Antibody mutations at the surface of a TrfB repressor domain

The target, TrfB transcriptional repressor protein domain-containing protein from Ideonella sakaiensis (possibly one domain of it): MTPEQFEALASLARLQATAESVRMVMVDGLSQVEAGERTGKSKQAVYRDVRKARQVLALARQACGLPPDSAA

The starting antibody Fv: VH: EVQLVESGGGVVQPGRSLRLSCAASEFTFSKYDMHWVRQAPGKGLEWVALIADKANHKYYADSVKGRFTISRDNSKNTLYLQMNSLRAEDTAVYYCARNYVEEGRYSWGMDVWGQGTTVTVSS VL: EIVMTQSPAFMSATPGDKVNISCKASQDIMDEVNWYQQKPGEAAIFIIQEAKKRLPGISPRFSGSGYGTDFTLTINNIESEDAAYYFCLQAYEDILTFGGGTKVEIK

The predicted pose of the binder on its target:
């Protein structure tokens, strides 16, 4: 996703302190293991934070009458 | 067959210390996050602690934080639990457990458990 | 720590019944609930991950549901071998907590 799209998602999901590792995965394309290593977080913590953000995205799309995930 | 064998349990007085060991075999121990779980007599399960595969992350239940230390020696395929300042409420069977690994998922979950070792804290 | 409240504490079932076990979290944990089965004198068995996903080798008679705070383990067509304690576990944080357990007996 684009940096601008991520900023909106981070606000909706209230990522705050978790935004850095989630951005590394969702915008920069890093693995969850690598994002954890760079931020001092467990791979499980990154995994949960990314899943939370993706679930918020799916709900926001549904609320707008869109498919849960973008067609790619 | 993948096995986990706990040892080091016993009967001790309150305020004393014990060190539990868990010997792992027939899997690559160094690739797995590990847990300790306990069960008081006639009671439910209580998660105690976990340690990451590289020992770079450790987490503890509030009931044991500051008293228990989880550690591992990957060269010996062994998980440890150092239990200090033991209390009567620490009386339980202690299980070591391996964290489940599945590609693309990094959830917590315990797929292989040992048979347990019994710790009794009594006056 | 997140509190997981299971109900009922005990139930009795007849072979062929459908059994529901409830687990409620003290806060929103999305779908980060695991379910375990423990037979007396044995170590627990991991049966369901992330509220709904059965582990490999687990009978399709077991299913899980829920999101947020309310979760259910369902055992369809219960058999005598299903007599056990059942525990939910929240995996939403790096500090894990079990529910108090549900004892299921088969008549």

The site ran from helical residues Q32, V33 and E37, through the G40–S42 loop, to a helix displaying K43, Q44, Y47, R48, R51, K52 and Q55. It was largely basic, with Y47 exposed among the charges. The heavy chain covered the stretch up to Y47, and the light chain lay from Y47 onward.

Antibody residues carry H: or L: and are numbered sequentially along each chain; target residues have no prefix. All structures and binding effects were computed, and none was measured. Each mutant was compared with the reference, the best design up to that point.

1. The first mutant was H:A55→G + H:R105→S + H:Y106→F. H:A55 had no steady contact, H:R105 packed against and hydrogen-bonded to Y47, and H:Y106 lay against Q32, V33, K43, Q44 and Y47. Predicted binding was about the same, and the starting design remained the reference. Serine and phenylalanine reproduced the old contacts, suggesting that neither the arginine's charge nor the tyrosine's hydroxyl was essential.

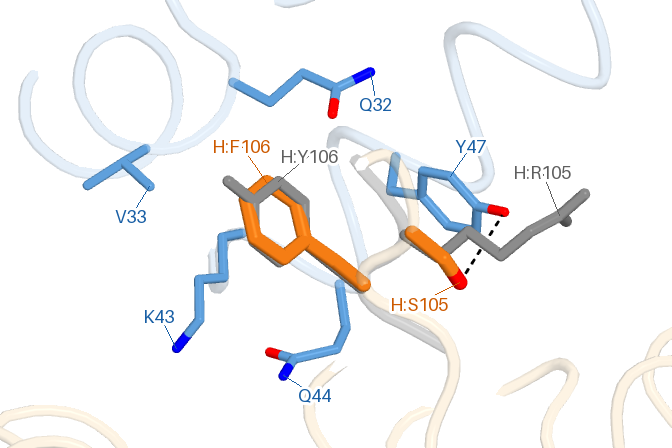
H:Y106→F and H:R105→S beside Q32, V33, K43, Q44 and Y47, with old side chains gray, new ones orange and target residues blue. Throughout, dashed lines are the polar contacts of just the one model drawn; the text counts only contacts that most of the models share.

2. L:Y92→R changed a CDR-L3 residue whose backbone hydrogen-bonded to R48. Predicted affinity was higher, and this mutant became the reference. The arginine kept the backbone bond and formed a salt bridge with D49. Reaching that acid apparently outweighed the cost of bringing a positive charge close to R48 and K52.

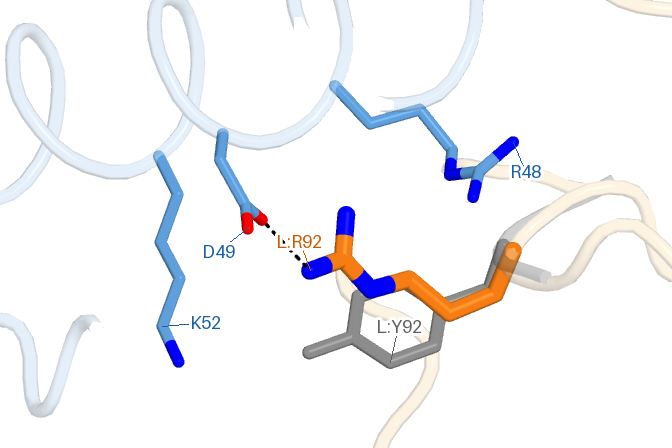
L:Y92→R with R48, D49 and K52.

3. H:G104→D + H:W108→G + L:R92→Y altered a glycine that grazed Y47, a tryptophan resting on Q44 and the arginine paired with D49. The combination was computed to be unfavorable and was dropped. H:D104 only brushed Q32 and Y47, and H:G108 lost Q44. L:Y92 packed on R48 and H:S107 settled against Y47, but these gains probably could not replace the tryptophan's packing and the D49 bridge.

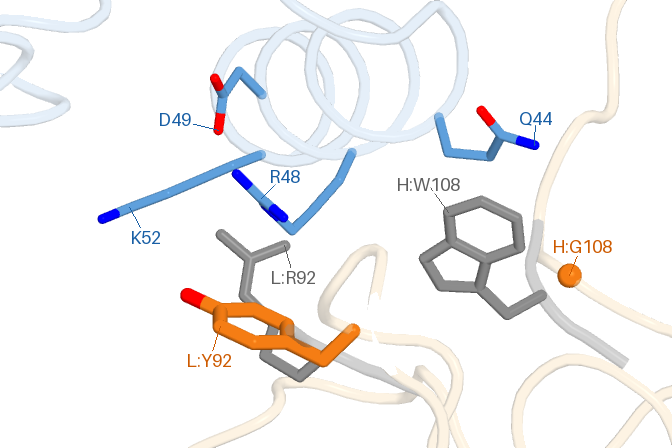
L:R92→Y and H:W108→G with Q44, R48, D49 and K52.

4. H:D33→W replaced the CDR-H1 aspartate that formed a salt bridge with K43 and a hydrogen bond with Q44. Predicted binding was far weaker, and the mutant was discarded. The complex could not be modelled with confidence, so no new contacts could be read. A bulky indole presumably fitted poorly where a short carboxylate had served both polar side chains.

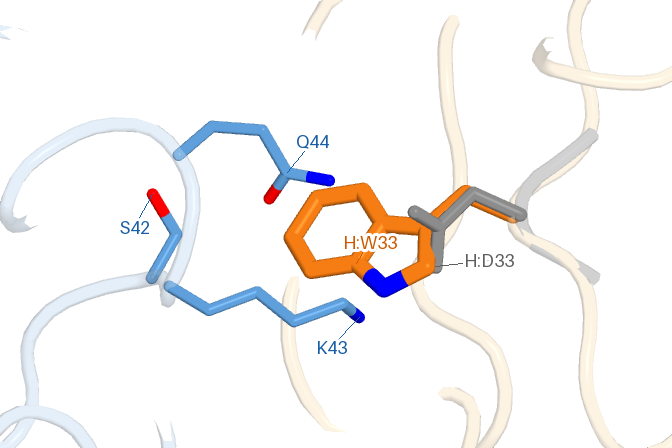
H:D33→W, laid onto the pose of the reference, with S42, K43 and Q44.

5. In H:R105→N + H:W108→V + L:R92→Y, the outgoing residues had engaged Y47, Q44 and D49, respectively, with L:R92 also bonding to R48 through its backbone. Predicted affinity fell, so the reference stood. Asparagine preserved the Y47 contacts, and L:Y92 leaned on K52, but valine did not hold Q44. As in mutant 3, a smaller residue at H:108 came together with loss of the D49 bridge, and their effects could not be separated.

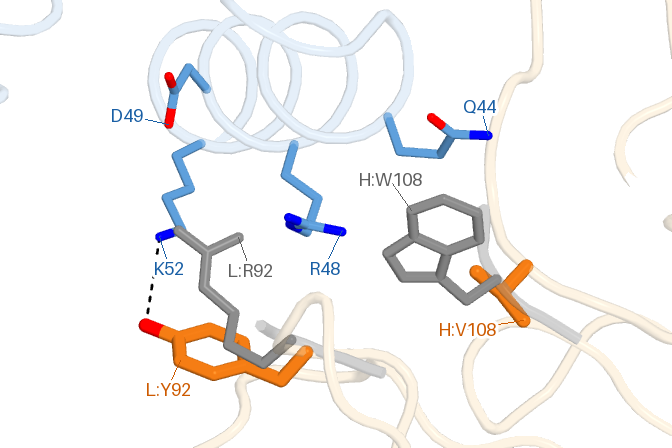
L:R92→Y and H:W108→V with Q44, R48, D49 and K52.

6. L:E50→Q neutralized a CDR-L2 glutamate that hydrogen-bonded to Y47 and paired with R51. Predicted binding hardly changed, and the mutation was not kept. Glutamine retained the hydrogen bond without the salt bridge. That bridge may have been redundant, since L:D31 and L:E32 also paired with R51.

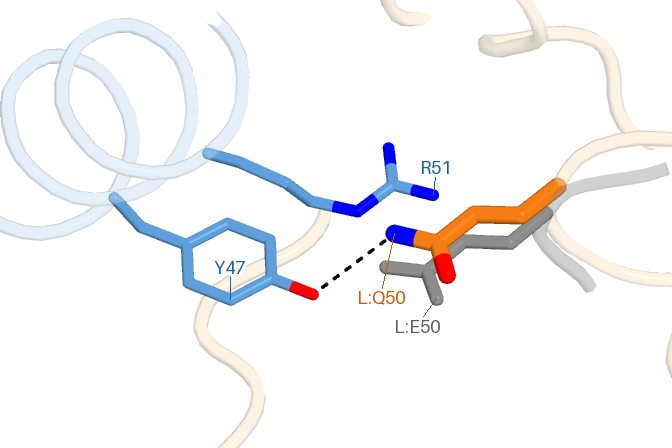
L:E50→Q with Y47 and R51.

7. H:Y106→M + H:S107→G + L:D31→S replaced the ring lying between V33 and Y47, a serine skimming Q44 and Y47, and an acidic partner of R51. This was computed to be strongly unfavorable and went no further. No reliable binding geometry emerged. Flexible methionine may have been a poor substitute for the flat ring, although a looser loop or the missing salt bridge could also have contributed.

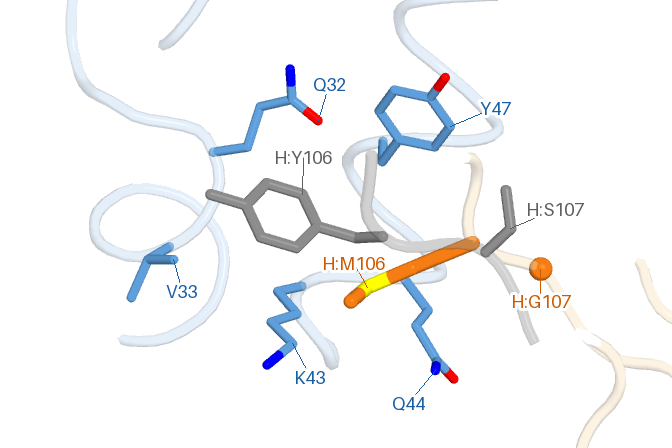
H:Y106→M and H:S107→G with Q32, V33, K43, Q44 and Y47.

8. Next came H:A52→S + H:W108→Y + L:R92→Y. H:A52 made no lasting contact, H:W108 packed on Q44, and L:R92 bridged to D49. Predicted binding was stronger, and all three mutations entered the reference. H:Y108 kept the Q44 packing, while H:S52 stayed clear of the target. L:Y92 packed on R48 and hydrogen-bonded to K52, and L:M30 gained contact with R51, though L:D94 lost its bridge to R48. The same reversion at L:92 had appeared in mutants 3 and 5, so keeping a ring at H:108 plausibly made the difference, but H:S52 was never tested alone.

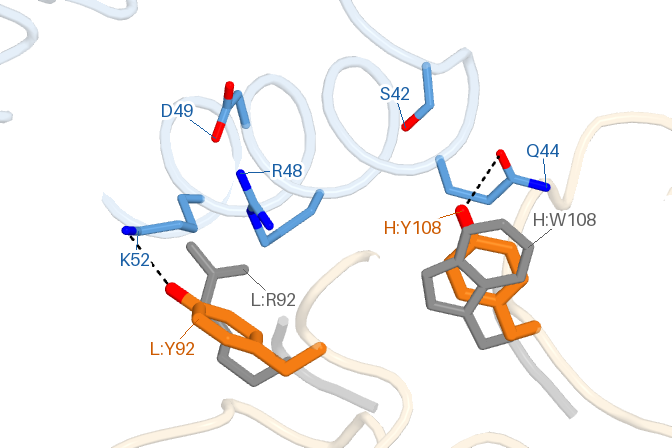
L:R92→Y and H:W108→Y with S42, Q44, R48, D49 and K52.

9. H:N99→S + H:Y106→S shortened an asparagine that just reached Q44 and the tyrosine spanning Q32, V33, K43, Q44 and Y47. Predicted affinity was much lower, and both mutations were rejected. The mutant had no dependable docked structure. Because H:N99 had touched so little, loss of the ring was the likelier cause, in line with mutants 1 and 7.

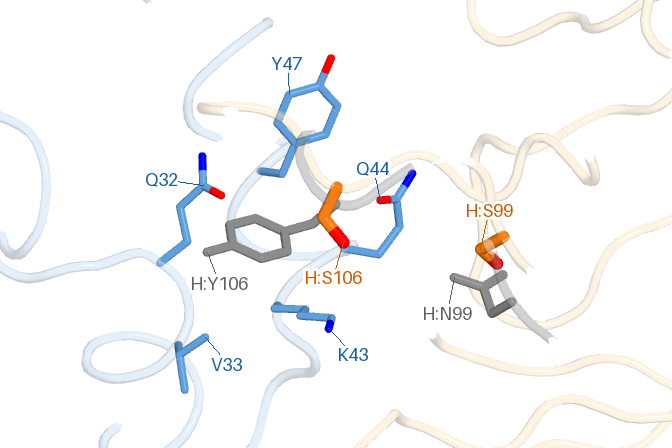
H:Y106→S and H:N99→S with Q32, V33, K43, Q44 and Y47.

10. L:E32→F + L:K53→R exchanged a glutamate paired with R51 and a lysine with no steady target contact. The pair was computed to be favorable and gave the new reference. L:F32 packed against Y47, R48 and R51, while L:R53 remained uninvolved. Hydrogen bonds were also gained from the H:G104 backbone to Q32 and from H:R105 to Y47. Phenylalanine was the more likely contributor, since arginines offer flat guanidinium groups and aliphatic stems to a ring, and R51 still had other acidic partners.

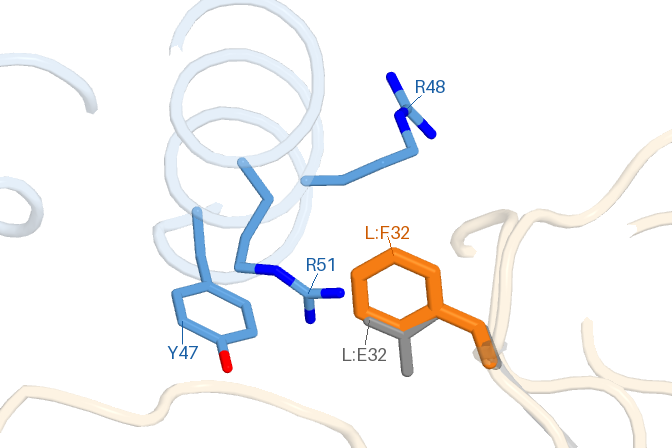
L:E32→F with Y47, R48 and R51.

11. L:E50→L removed the glutamate that by now both packed on and hydrogen-bonded to Y47, besides bridging to R51. Predicted affinity stayed roughly level, leaving the reference in place. Leucine made only glancing contact with either residue. H:R105 also lost its hydrogen bond to Y47, and L:F32 its packing on R51. The contacts did not explain why so much loss was tolerated.

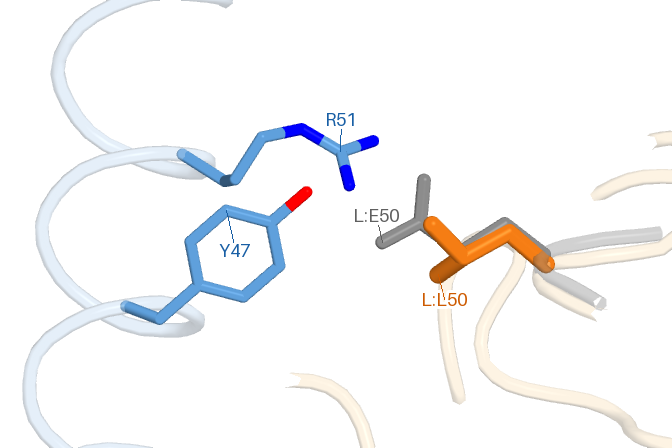
L:E50→L with Y47 and R51.

12. H:G104→L added a side chain where the backbone hydrogen-bonded to Q32. The effect was computed to be neutral, and glycine was retained. The bond survived, as a main-chain interaction can, and the leucine found nothing further to pack against.

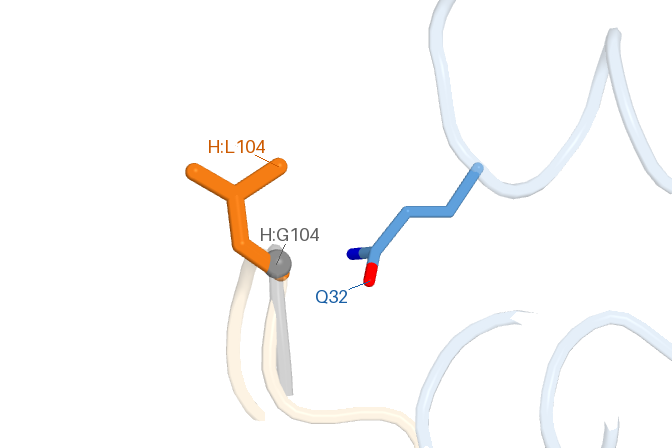
H:G104→L with Q32.

13. H:D33→P + L:Y92→V replaced the acidic partner of K43 and Q44 and the ring lying on R48. Weaker binding was predicted, so neither was adopted. Proline merely grazed Q44, and valine kept only the backbone bond to R48. L:D94 recovered its R48 bridge, but H:H57 lost a hydrogen bond to the K41 backbone. Given mutant 4, removing the aspartate probably accounted for at least part of the decline.

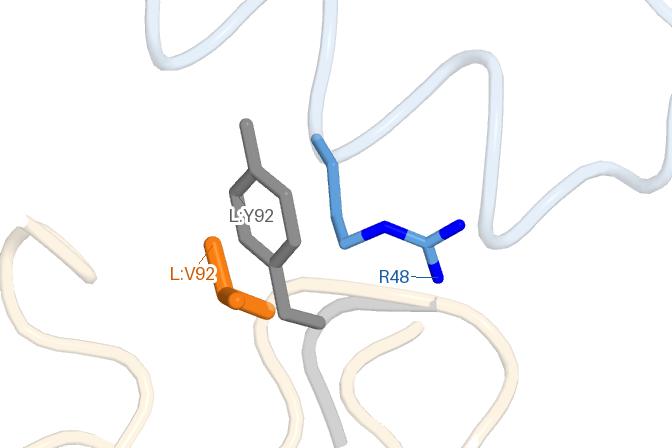
L:Y92→V with R48.

14. H:H57→W + L:E50→H + L:D94→V touched three parts of the site. H:H57 covered the G40–S42 loop and bonded to the K41 backbone, L:E50 engaged Y47 and R51, and L:D94 hydrogen-bonded to S42. Predicted affinity was lower, and the reference was unchanged. Tryptophan still covered the loop without the hydrogen bond, L:H50 only packed on Y47, and L:V94 lost contact. In CDR-H3, H:S107 gained packing on Y47, while H:R105 lost its Y47 bond and H:Y106 its Q44 contact. Since L:50 had tolerated other substitutions, the lost bonds to the target loop were the more plausible cause.

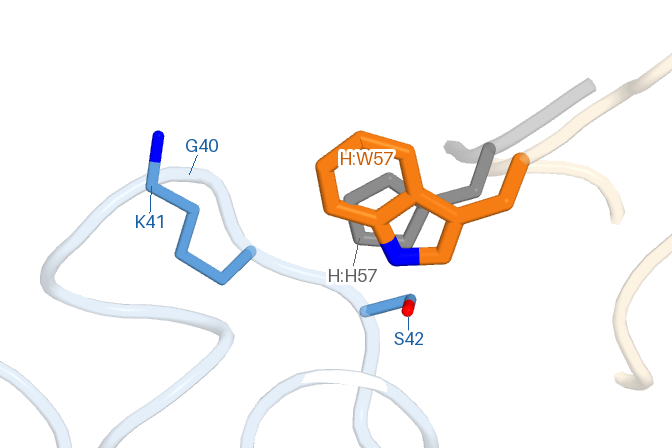
H:H57→W with G40, K41 and S42.

15. L:E93→T changed a glutamate at the fringe of R48. There was no appreciable change in predicted binding, and the mutation was set aside. Threonine was equally peripheral, suggesting that a charge near this basic helix added little unless it actually paired with something.

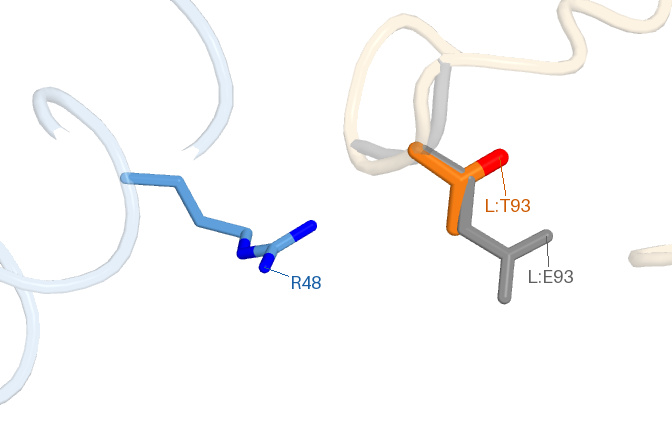
L:E93→T with R48.

16. H:H57→E + L:M30→E + L:F32→E put acids in place of the histidine on the G40–S42 loop, the methionine on R51 and K52, and the phenylalanine on Y47, R48 and R51. Predicted binding was much weaker, and the mutant was abandoned. L:E30 and L:E32 did form salt bridges, with K52 and R51 respectively, but the packing at both positions disappeared, and H:E57 touched only S42. Exposed ion pairs, which compete with water, apparently could not repay the lost surface contact.

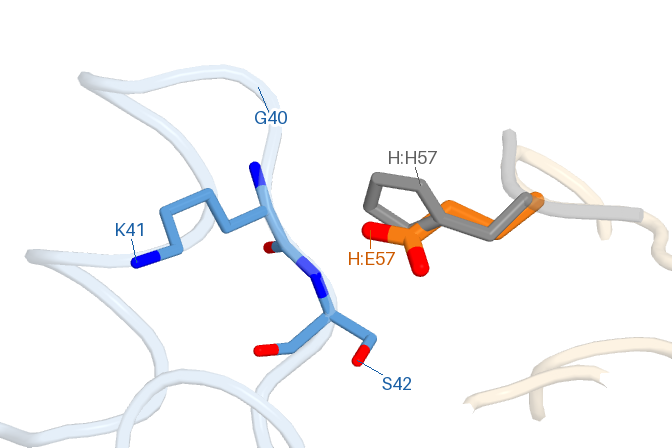
H:H57→E with G40, K41 and S42.

17. H:D53→E + H:S107→E lengthened an aspartate paired with K43 and a serine in slight contact with Q44 and Y47. Predicted affinity was essentially unchanged, so the reference held. H:E107 packed on and hydrogen-bonded to Y47, but H:E53 gave up the K43 bridge. The H:G104 bond to Q32 and the L:E50 packing on Y47 also went, and gains and losses may have cancelled.

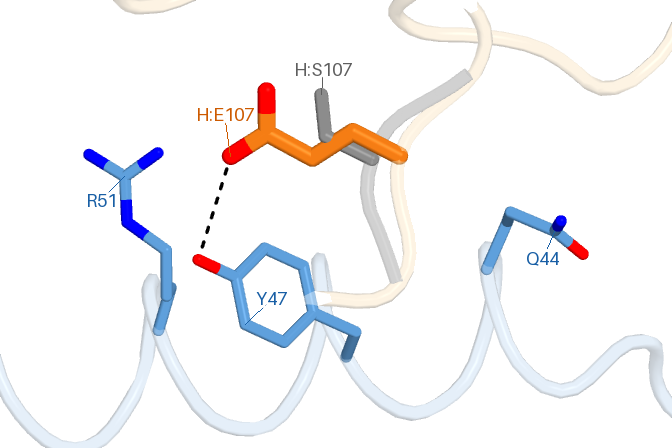
H:S107→E with Q44, Y47 and R51.

The best design was mutant 10, which differed from the start by H:A52→S + H:W108→Y + L:E32→F + L:K53→R. Its interface was modelled with confidence, and its predicted binding was far stronger than that of the starting Fv.

Its sequence: VH: EVQLVESGGGVVQPGRSLRLSCAASEFTFSKYDMHWVRQAPGKGLEWVALISDKANHKYYADSVKGRFTISRDNSKNTLYLQMNSLRAEDTAVYYCARNYVEEGRYSYGMDVWGQGTTVTVSS VL: EIVMTQSPAFMSATPGDKVNISCKASQDIMDFVNWYQQKPGEAAIFIIQEAKRRLPGISPRFSGSGYGTDFTLTINNIESEDAAYYFCLQAYEDILTFGGGTKVEIK

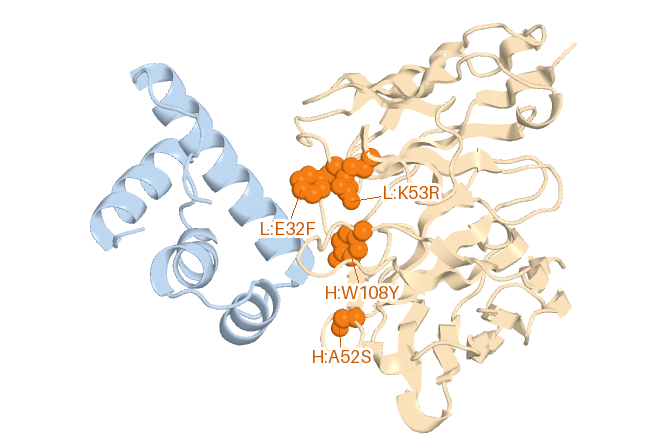
The whole final complex, with the target pale blue, the antibody pale orange and side chains that differ from the start as orange spheres.

Overall, the predictions favored aromatic packing supported by well-placed polar groups. H:106 called for a ring, tyrosine or phenylalanine, across Q32, V33, K43, Q44 and Y47. The favored designs also had a ring at H:108 on Q44, and the best placed phenylalanine at L:32 against Y47, R48 and R51, with methionine beside it at L:30. L:92 accommodated either a tyrosine on R48 or an arginine reaching D49.

The clearest polar requirement was aspartate at H:33 for K43 and Q44, and histidine at H:57 appeared well suited to the G40–S42 loop. The H:K54–E37 and L:Y67–Q55 contacts persisted but were never tested. L:50, L:93, H:104 and H:105 allowed some variation. The predictions argued against losing the CDR-H3 rings, replacing the H:33 aspartate, or trading packing residues for acids simply because the site was basic.